Minibinder mutations against a bacterial 7,8-dihydroneopterin aldolase

The target was 7,8-dihydroneopterin aldolase from Bacteroidia, an enzyme of folate biosynthesis; the chain used may be a single domain of it. The binder was a 91-residue helical minibinder. Both the structures and the binding outcomes below were computed, the outcomes from scores of the predicted interfaces, and nothing was measured. Whether any of these designs really binds is unknown.

Target sequence: MSTITLQNMKFHAYHGCLDFEKRDGNTFLVNLIMELDTEKAEISDKLEDTLNYQEVYDVVKREMEIPSNLIEHAARRILDALIENFPQILHLNLRLSKLNPPLGGDVESVSVVMRKNY

Starting design: NLSEEIQKLLALLARPKKALEKMKPSSIAVTTQSAYIQAYENLIKASEREGRTGLAEEAKGKLAKAEKEFEVLKKVVAALEKAAKKGKGNQ

Backbone model:
Amino acid sequence: MSTITLQNMKFHAYHGCLDFEKRDGNTFLVNLIMELDTEKAEISDKLEDTLNYQEVYDVVKREMEIPSNLIEHAARRILDALIENFPQILHLNLRLSKLNPPLGGDVESVSVVMRKNY
Amino acid sequence: NLSEEIQKLLALLARPKKALEKMKPSSIAVTTQSAYIQAYENLIKASEREGRTGLAEEAKGKLAKAEKEFEVLKKVVAALEKAAKKGKGNQ
Repeated sequence: MSTITLQNMKFHAYHGCLDFEKRDGNTFLVNLIMELDTEKAEISDKLEDTLNYQEVYDVVKREMEIPSNLIEHAARRILDALIENFPQILHLNLRLSKLNPPLGGDVESVSVVMRKNY
Repeated sequence: NLSEEIQKLLALLARPKKALEKMKPSSIAVTTQSAYIQAYENLIKASEREGRTGLAEEAKGKLAKAEKEFEVLKKVVAALEKAAKKGKGNQ
């Protein structure tokens, strides 16, 4: 049992309810913590036996390119896509952060965290 | 009745099986099939260790089928990737 992480995947994306958010976008971070059985890949050293983190990144990127009004909606789409495409993942922790959210104050980020366990 | 370990291993087969039924040939399908094979290998080891020869033999049959499908899938995916690369090289 091992953990693979993708930390601070940075995207310019258009999630948000406000017109200027939909027009101009904002910077988002995606953080993934994934637990799976890696024994086969540890022994074989073959790409075909591993959770390919390039493919994980590509799934996240695809979903981030589709705008949502709510960050929790975008996060749920990413979570669902990862679960469907990578059934070897036994535990998934997803954090989606909007940087410098337009709250009228000095807030570094707003985040949603979602978890799935099998 | 089956042990807790074997029940868990049987449950772990269901997700990759269902995912593979929906997947088109792709590198994701290849790694999913490999995980499915790994799950059967683990089930066989646990079944043999617990003296469950009927379950072990059934799982070996399914493993053999999954391994044949894996080799076919890898060839199909390699051909699709080669075709896509040739299309890009012609640009």

The site on the target combined two kinds of surface. One was rich in charge: D37, E39 and K40, then E48 and D49, then E55, with the polar loop residues T50 and N52 nearby. The other was a loop running through F86, P87, Q88 and I89, flanked by N85, L90 and Y118. The starting binder met the loop with helix 1, where R15 hydrogen-bonded to the backbone of P87 and I89 while P16 and A19 packed against P87. Its helix 2 crossed the charged surface: S27 bonded to E55, I28 lay against E55 and F86, V30 and T31 touched E48, and E41 formed a salt bridge with K40. From helix 3, F70 and K74 both reached E48.

The first design carried the mutations L12V, I28V and E41I. The triple mutant should bind the target far less avidly than the template, by prediction, so the starting design stayed in place. In the template, binder L12 made only slight contact with target L90, I28 packed on E55 and F86, and E41 paired with K40. The model gave the mutant no reliable placement, so its new contacts could not be read. Isoleucine cannot replace the charge of E41, which may have contributed, but the three changes were not separated.

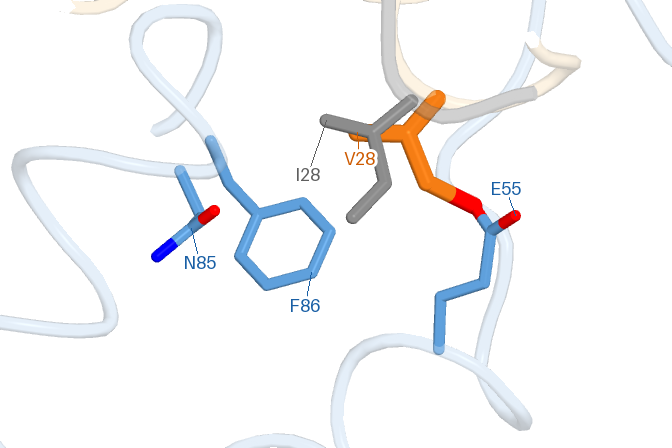
Close-up of I28V near target residues E55, N85 and F86, with the old side chain in gray, the new one in orange and the target's residues in blue. Throughout, dashed lines are the polar contacts of just the one model drawn; the text counts only contacts that most of the models share.

The next design combined R15M, S27Y and I28Q. Scored the variant; the predicted verdict was strongly detrimental, and the template was kept. R15 had held the backbone of P87 and I89 and packed on P87 and Y118, S27 had bonded to E55, and I28 had covered E55 and F86. The mutant's pose was too uncertain to show what replaced these contacts. Methionine lacks the charged, hydrogen-bonding group of arginine, so the loss of R15 was one plausible cause among three.

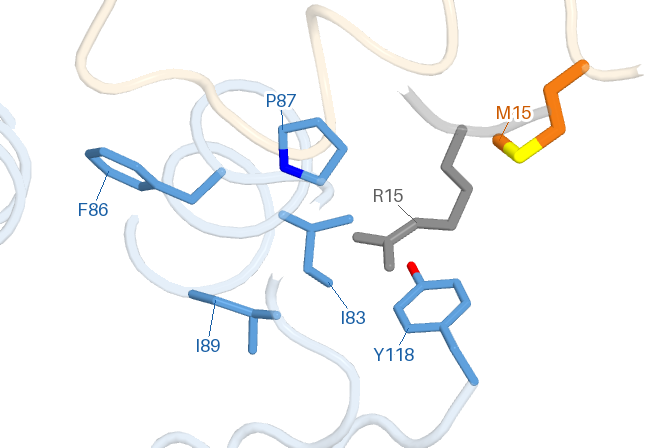
Close-up of R15M, laid onto the template's pose, near target residues F86, P87, I89 and Y118.

V30L and F70S were then introduced together. If both are introduced, the predicted verdict for binding will be a large impairment; the template did not change. V30 and F70 had both packed on E48, from helix 2 and helix 3. No trustworthy pose was obtained for the pair. Serine is much smaller than phenylalanine and would probably cover less of the target, though the part played by V30L remained open.

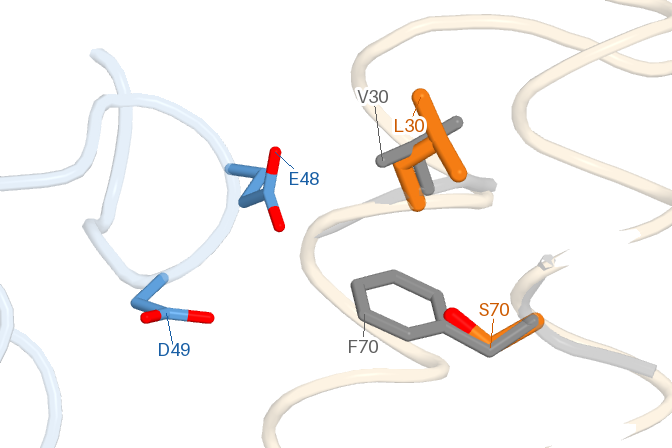
Close-up of F70S and V30L, laid onto the template's pose, near target residues E48 and D49.

The following design paired P16V with T31N, both facing the target. Per the model, the pair probably boosts affinity for the target by a large margin, and this design became the template. V16 still packed on P87, as the proline had. At position 31, threonine had only packed on E48, whereas asparagine hydrogen-bonded to the backbone of T50 and N52 and to Q88. L12 also settled on L90, while R15 lost its bond to I89 and I28 its backbone bond to E55. The polar amide of N31 suited this loop and may explain much of the gain, but P16V came with it.

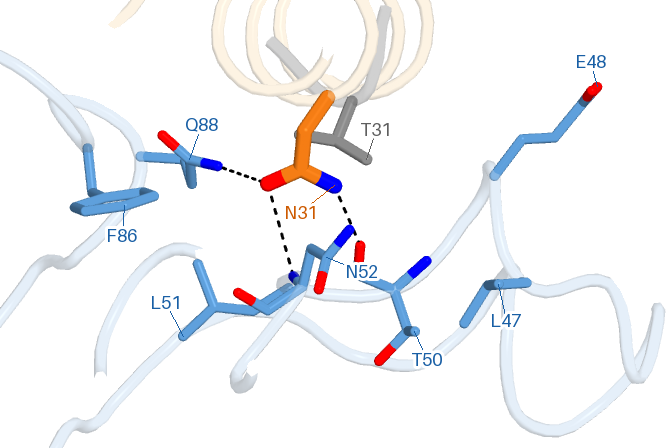
Close-up of T31N near target residues E48, T50, N52 and Q88.

From that template, V16L was made along with V72A, a helix 3 mutation at a position without steady target contact. The double mutant should bind the target about as the template does, by prediction, and it was not carried forward. L16 packed on P87 and reached Q88 as well. Q38 gained packing on D37 and K74 on E48, while M23 lost N85. These small gains and losses may have offset one another.

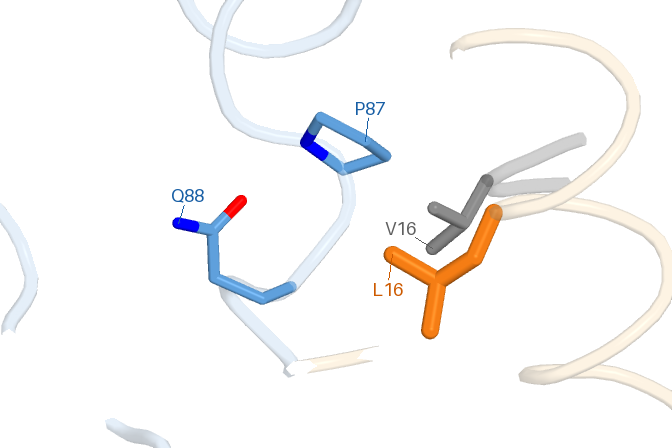
Close-up of V16L near target residues P87 and Q88.

L12A and K74A came next, one on helix 1 and one on helix 3. Scored the variant; the predicted verdict was severely detrimental, and the template stood. L12 had packed on L90, and K74 had formed a salt bridge with E48. The mutant could not be placed with confidence. Alanine is too short to restore either contact, and it carries no charge to answer E48, so both changes were plausible contributors.

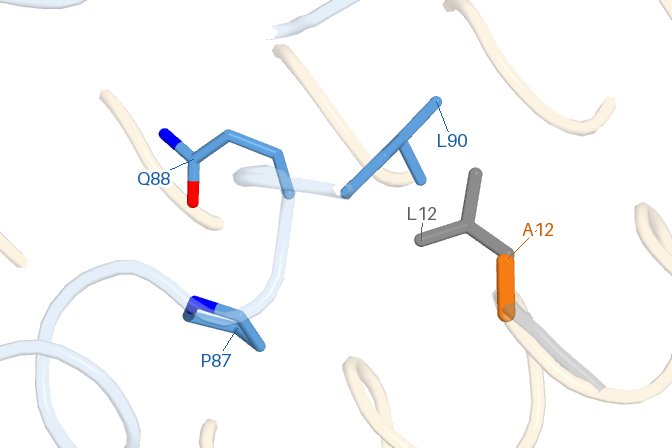
Close-up of L12A, laid onto the template's pose, near target residues P87, Q88 and L90.

The next design joined T32I, Q38N and G87K. If the three are introduced, the predicted verdict for binding will be a large impairment, and the template was retained. I32 packed on P87 just as T32 had, and residue 87 of the binder had no steady contact before or after. Q38 had packed on K40 and bonded to the backbone of D49; the shorter N38 kept K40 but bonded to D37 instead. That exchange alone did not account for so large a drop, which the contacts left unexplained.

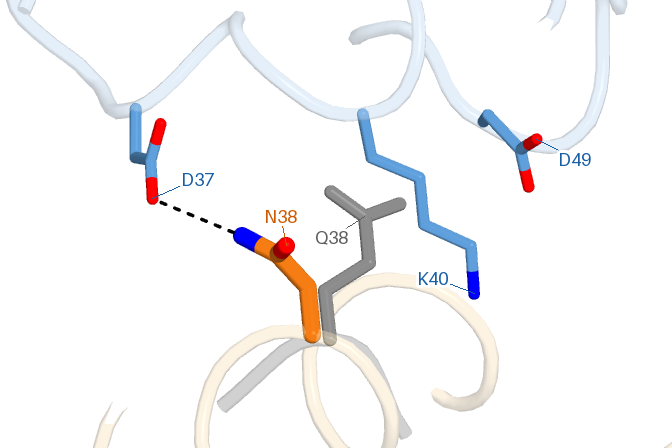
Close-up of Q38N near target residues D37, K40 and D49.

S27V was then combined with R52E and E81Q, two mutations at positions without steady target contact. Per the model, the trio probably boosts affinity for the target, and it was carried forward as the template. S27 had hydrogen-bonded to E55; V27 gave up that bond and packed on the same residue. The nonpolar side chain may have fitted better against E55 here, but the contacts offered no clear reason for the gain, and the two outlying mutations could not be ruled out.

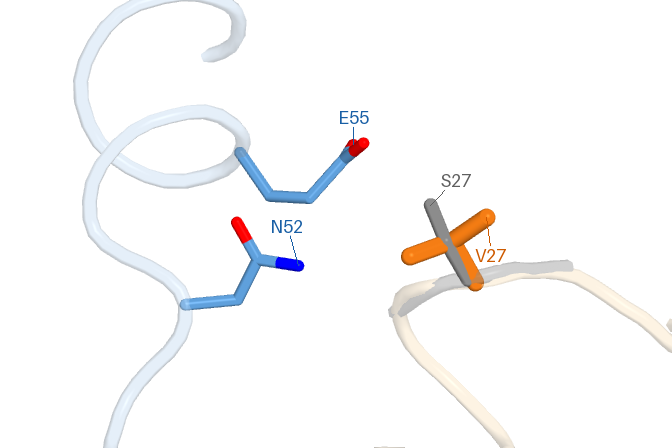
Close-up of S27V near target residues N52 and E55.

Two aromatic residues were placed on helix 2 in the next design, I28Y and N31Y. The double mutant should bind the target far less avidly than the template, by prediction, and was set aside. I28 had packed on E55, N85 and F86, while N31 had packed on N52 and bonded to Q88 and to the backbone of T50 and N52. The predicted pose was not dependable enough to read. Tyrosine is much bulkier than either original residue, and crowding was a reasonable suspicion at both positions.

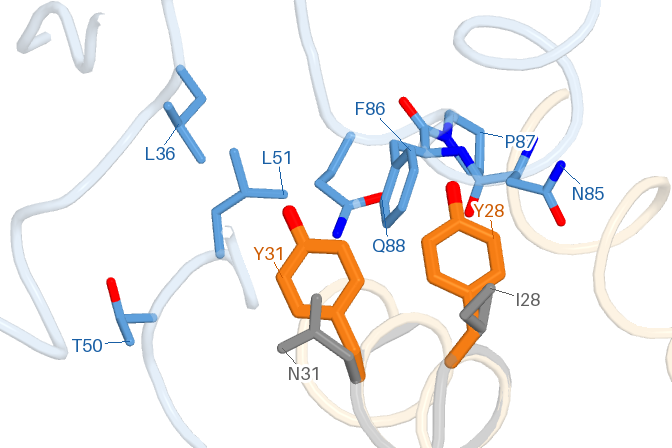
Close-up of N31Y and I28Y, laid onto the template's pose, near target residues T50, N85, F86 and Q88.

A35G on helix 2 was tested with F70Y on helix 3. Scored the variant; the predicted verdict was heavily detrimental, with the template unchanged. A35 had packed on Q88 and F70 on E48. The model found no convincing arrangement for the mutant. Glycine removes the small side chain that touched Q88 and makes a helix more flexible, which may have mattered, but F70Y was not tested apart from it.

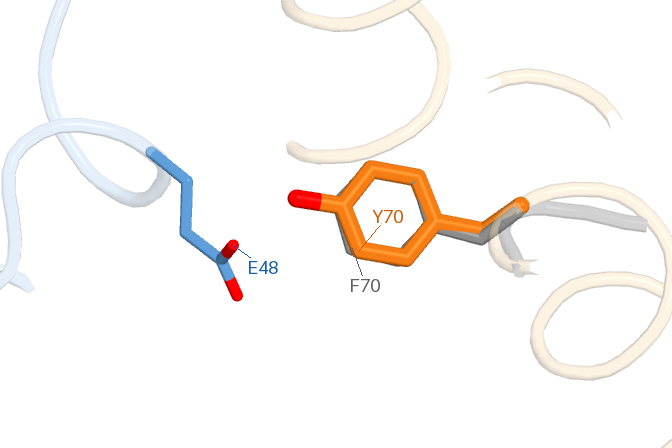
Close-up of F70Y, laid onto the template's pose, near target residue E48.

R15V and I28F followed as a pair. If they are introduced, the predicted verdict for binding will be a large impairment, so neither was kept. R15 had bonded to the backbone of P87 and packed on Y118, and I28 had packed on E55, N85 and F86. Again the mutant's contacts were too uncertain to interpret. Valine cannot make the hydrogen bond of R15, a likely loss, while phenylalanine brought extra bulk to position 28.

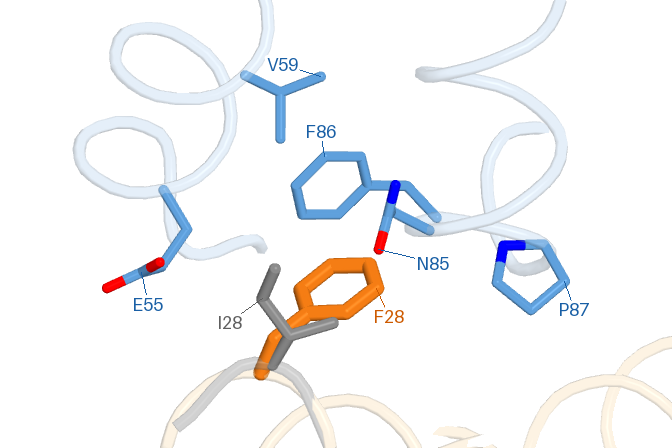
Close-up of I28F, laid onto the template's pose, near target residues E55, N85, F86 and P87.

The next design held R15K, V27A and Q38N. Per the model, the combination probably lowers affinity for the target, plainly though not drastically, and the template remained. K15 bonded to the backbone of P87 and Y118 and packed on both, so its contacts did not look poorer. A27 still touched E55, and N38 traded the D49 backbone bond for one to D37 while staying on K40. Alanine offers less surface than valine, a possible small cost, but the contacts did not settle which mutation was responsible.

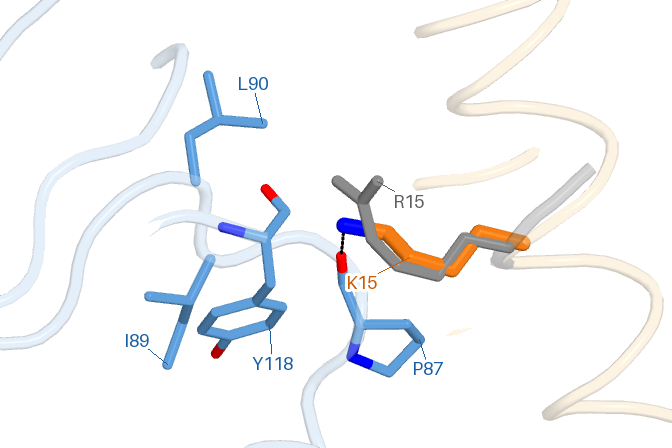
Close-up of R15K near target residues P87, I89, L90 and Y118.

A19T was introduced with K45N, the latter at a position with no steady target contact. The double mutant should bind the target far less avidly than the template, by prediction, and the template was kept. A19 had packed on P87 from helix 1. No confident placement emerged for the mutant. Threonine is larger and more polar than alanine, so it may not have fitted against the proline.

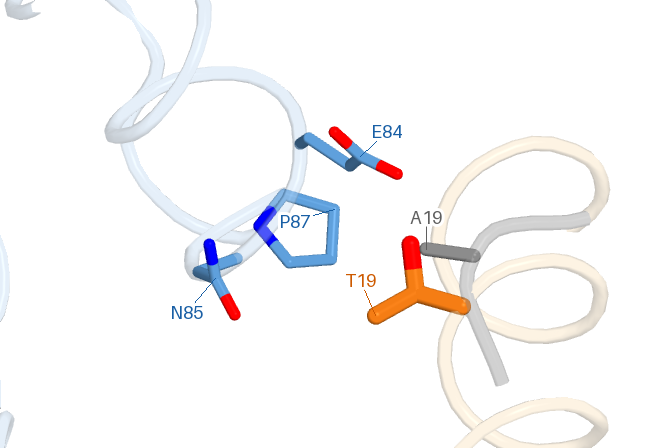
Close-up of A19T near target residues E84, N85 and P87.

V30I was then made together with K65E, a helix 3 mutation away from steady target contact. Scored the variant; the predicted verdict was beneficial, and the design became the template. V30 had lost its steady contact in the preceding template, and I30 packed on E48. Q38 now bonded to the backbone of D37 and K40 and packed on D37, while its bond to the D49 backbone and the S34 bond to the E48 backbone were lost. The extra reach of isoleucine probably helped, although K65E was not tested separately.

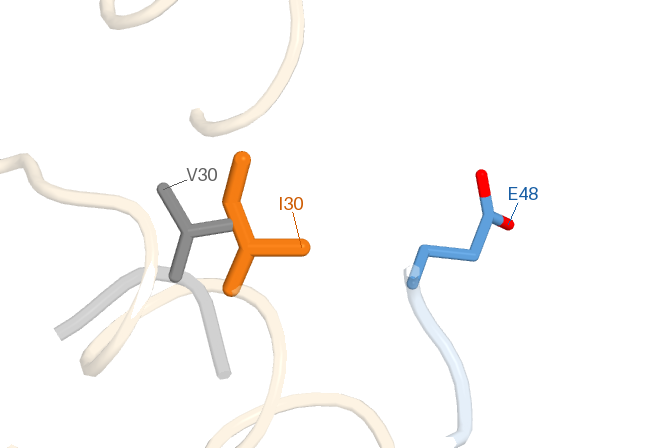
Close-up of V30I near target residue E48.

The next design brought V16I, I28M and N31E together. If all three are introduced, the predicted verdict for binding will be a large impairment; none was carried forward. I16 still packed on P87, and M28 still covered E55, N85 and F86. N31 had bonded to the backbone of L47, E48 and T50. E31 packed on E48 and bonded to N52, but it sat close to E55. Contacts from M23, V27 and I30 also disappeared. Repulsion between the like charges of E31 and E55 was the likeliest reason.

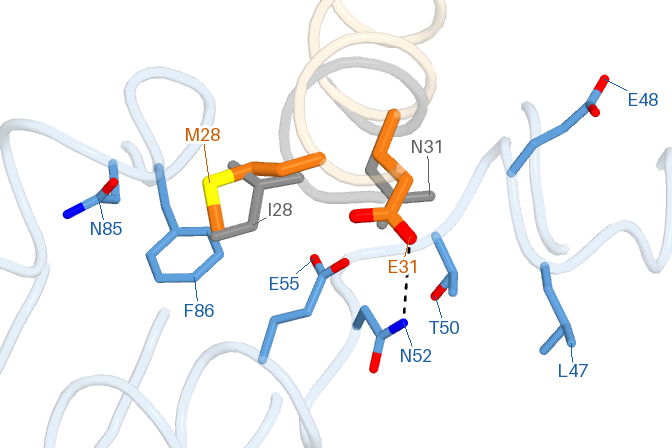
Close-up of N31E and I28M near target residues E48, T50, N52, E55 and F86.

A35Q and E41K were tried together on helix 2. Per the model, the pair probably lowers affinity for the target severely, and the template held. A35 had packed on Q88, and E41 had formed a salt bridge with K40. The mutant's pose could not be trusted. Lysine at 41 would set a positive charge against K40 where there had been an attraction, a plausible cause, though the larger side chain at 35 may have added to it.

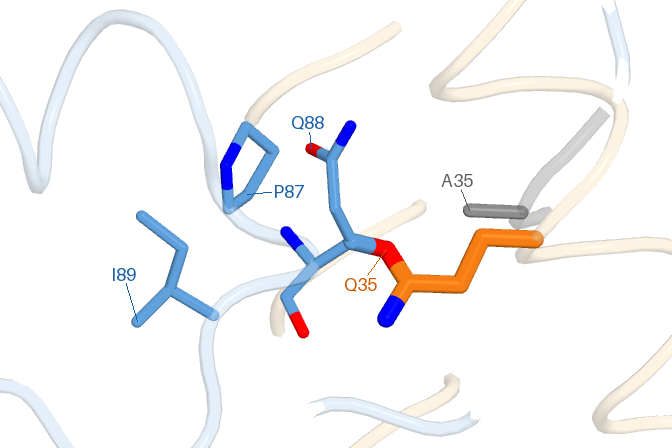
Close-up of A35Q near target residues P87, Q88 and I89.

N31H was combined with K74M. The double mutant should bind the target far less avidly than the template, by prediction, and it was not adopted. H31 kept the bonds to the backbone of L47, E48 and T50 and added one to N52. K74 had packed on E48 and formed a salt bridge with it; M74 had no steady contact. Because methionine carries no charge, the lost pairing with E48 was the more visible explanation.

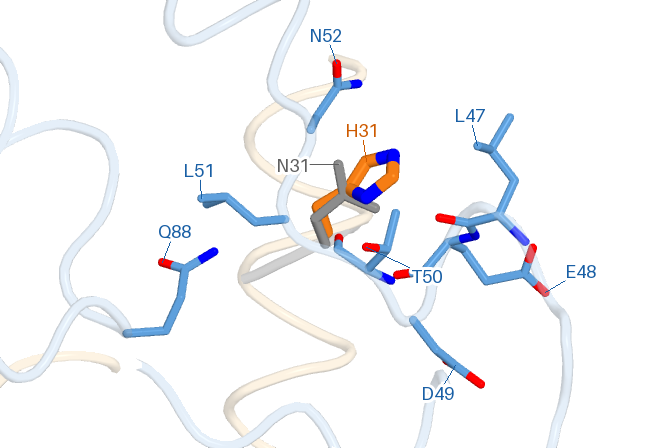
Close-up of N31H near target residues L47, E48, T50, N52 and Q88.

The best design overall was therefore the one carrying P16V, T31N, S27V, R52E, E81Q, V30I and K65E, predicted to bind far better than the starting design.

Final design: NLSEEIQKLLALLARVKKALEKMKPSVIAINTQSAYIQAYENLIKASEREGETGLAEEAKGKLAEAEKEFEVLKKVVAALQKAAKKGKGNQ

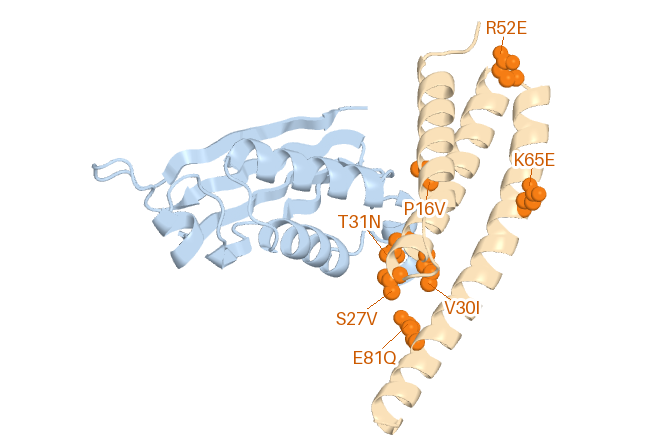
The whole final complex, with the target in pale blue, the binder in pale orange and the side chains that differ from the start as orange spheres.

Taken together, the predictions favored a binder that matched each part of this site with a different chemistry. Against the P87 loop, they favored a modest nonpolar residue at position 16, where valine and leucine scored about alike, with L12 on L90 and the small A19 on P87. R15 supplied a hydrogen bond to the P87 backbone; methionine and valine there appeared only in much weaker designs, and lysine in a moderately weaker one.

On helix 2, I28 was best left alone, since valine, glutamine, tyrosine, phenylalanine and methionine all appeared in designs predicted to be far worse, though never by themselves. N31 suited the polar backbone around E48 and T50, while designs with tyrosine, glutamate or histidine there fell back. Valine at 27 and isoleucine at 30 accompanied gains, A35 was worth keeping small, and Q38 was safer than asparagine, with the doubt that comes from mixed mutations.

Charge called for the most care. The predictions favored K74 facing E48 and E41 facing K40; designs that removed the first charge, or removed or reversed the second, scored far worse. F70 also belonged beside E48, as neither serine nor tyrosine appeared in a successful design. The things to avoid were added negative charge near E48 and E55, large aromatics at 28 and 31, and the loss of either salt bridge. The mutations at 52, 65 and 81 touched nothing steadily, so their share in the gains remained unknown.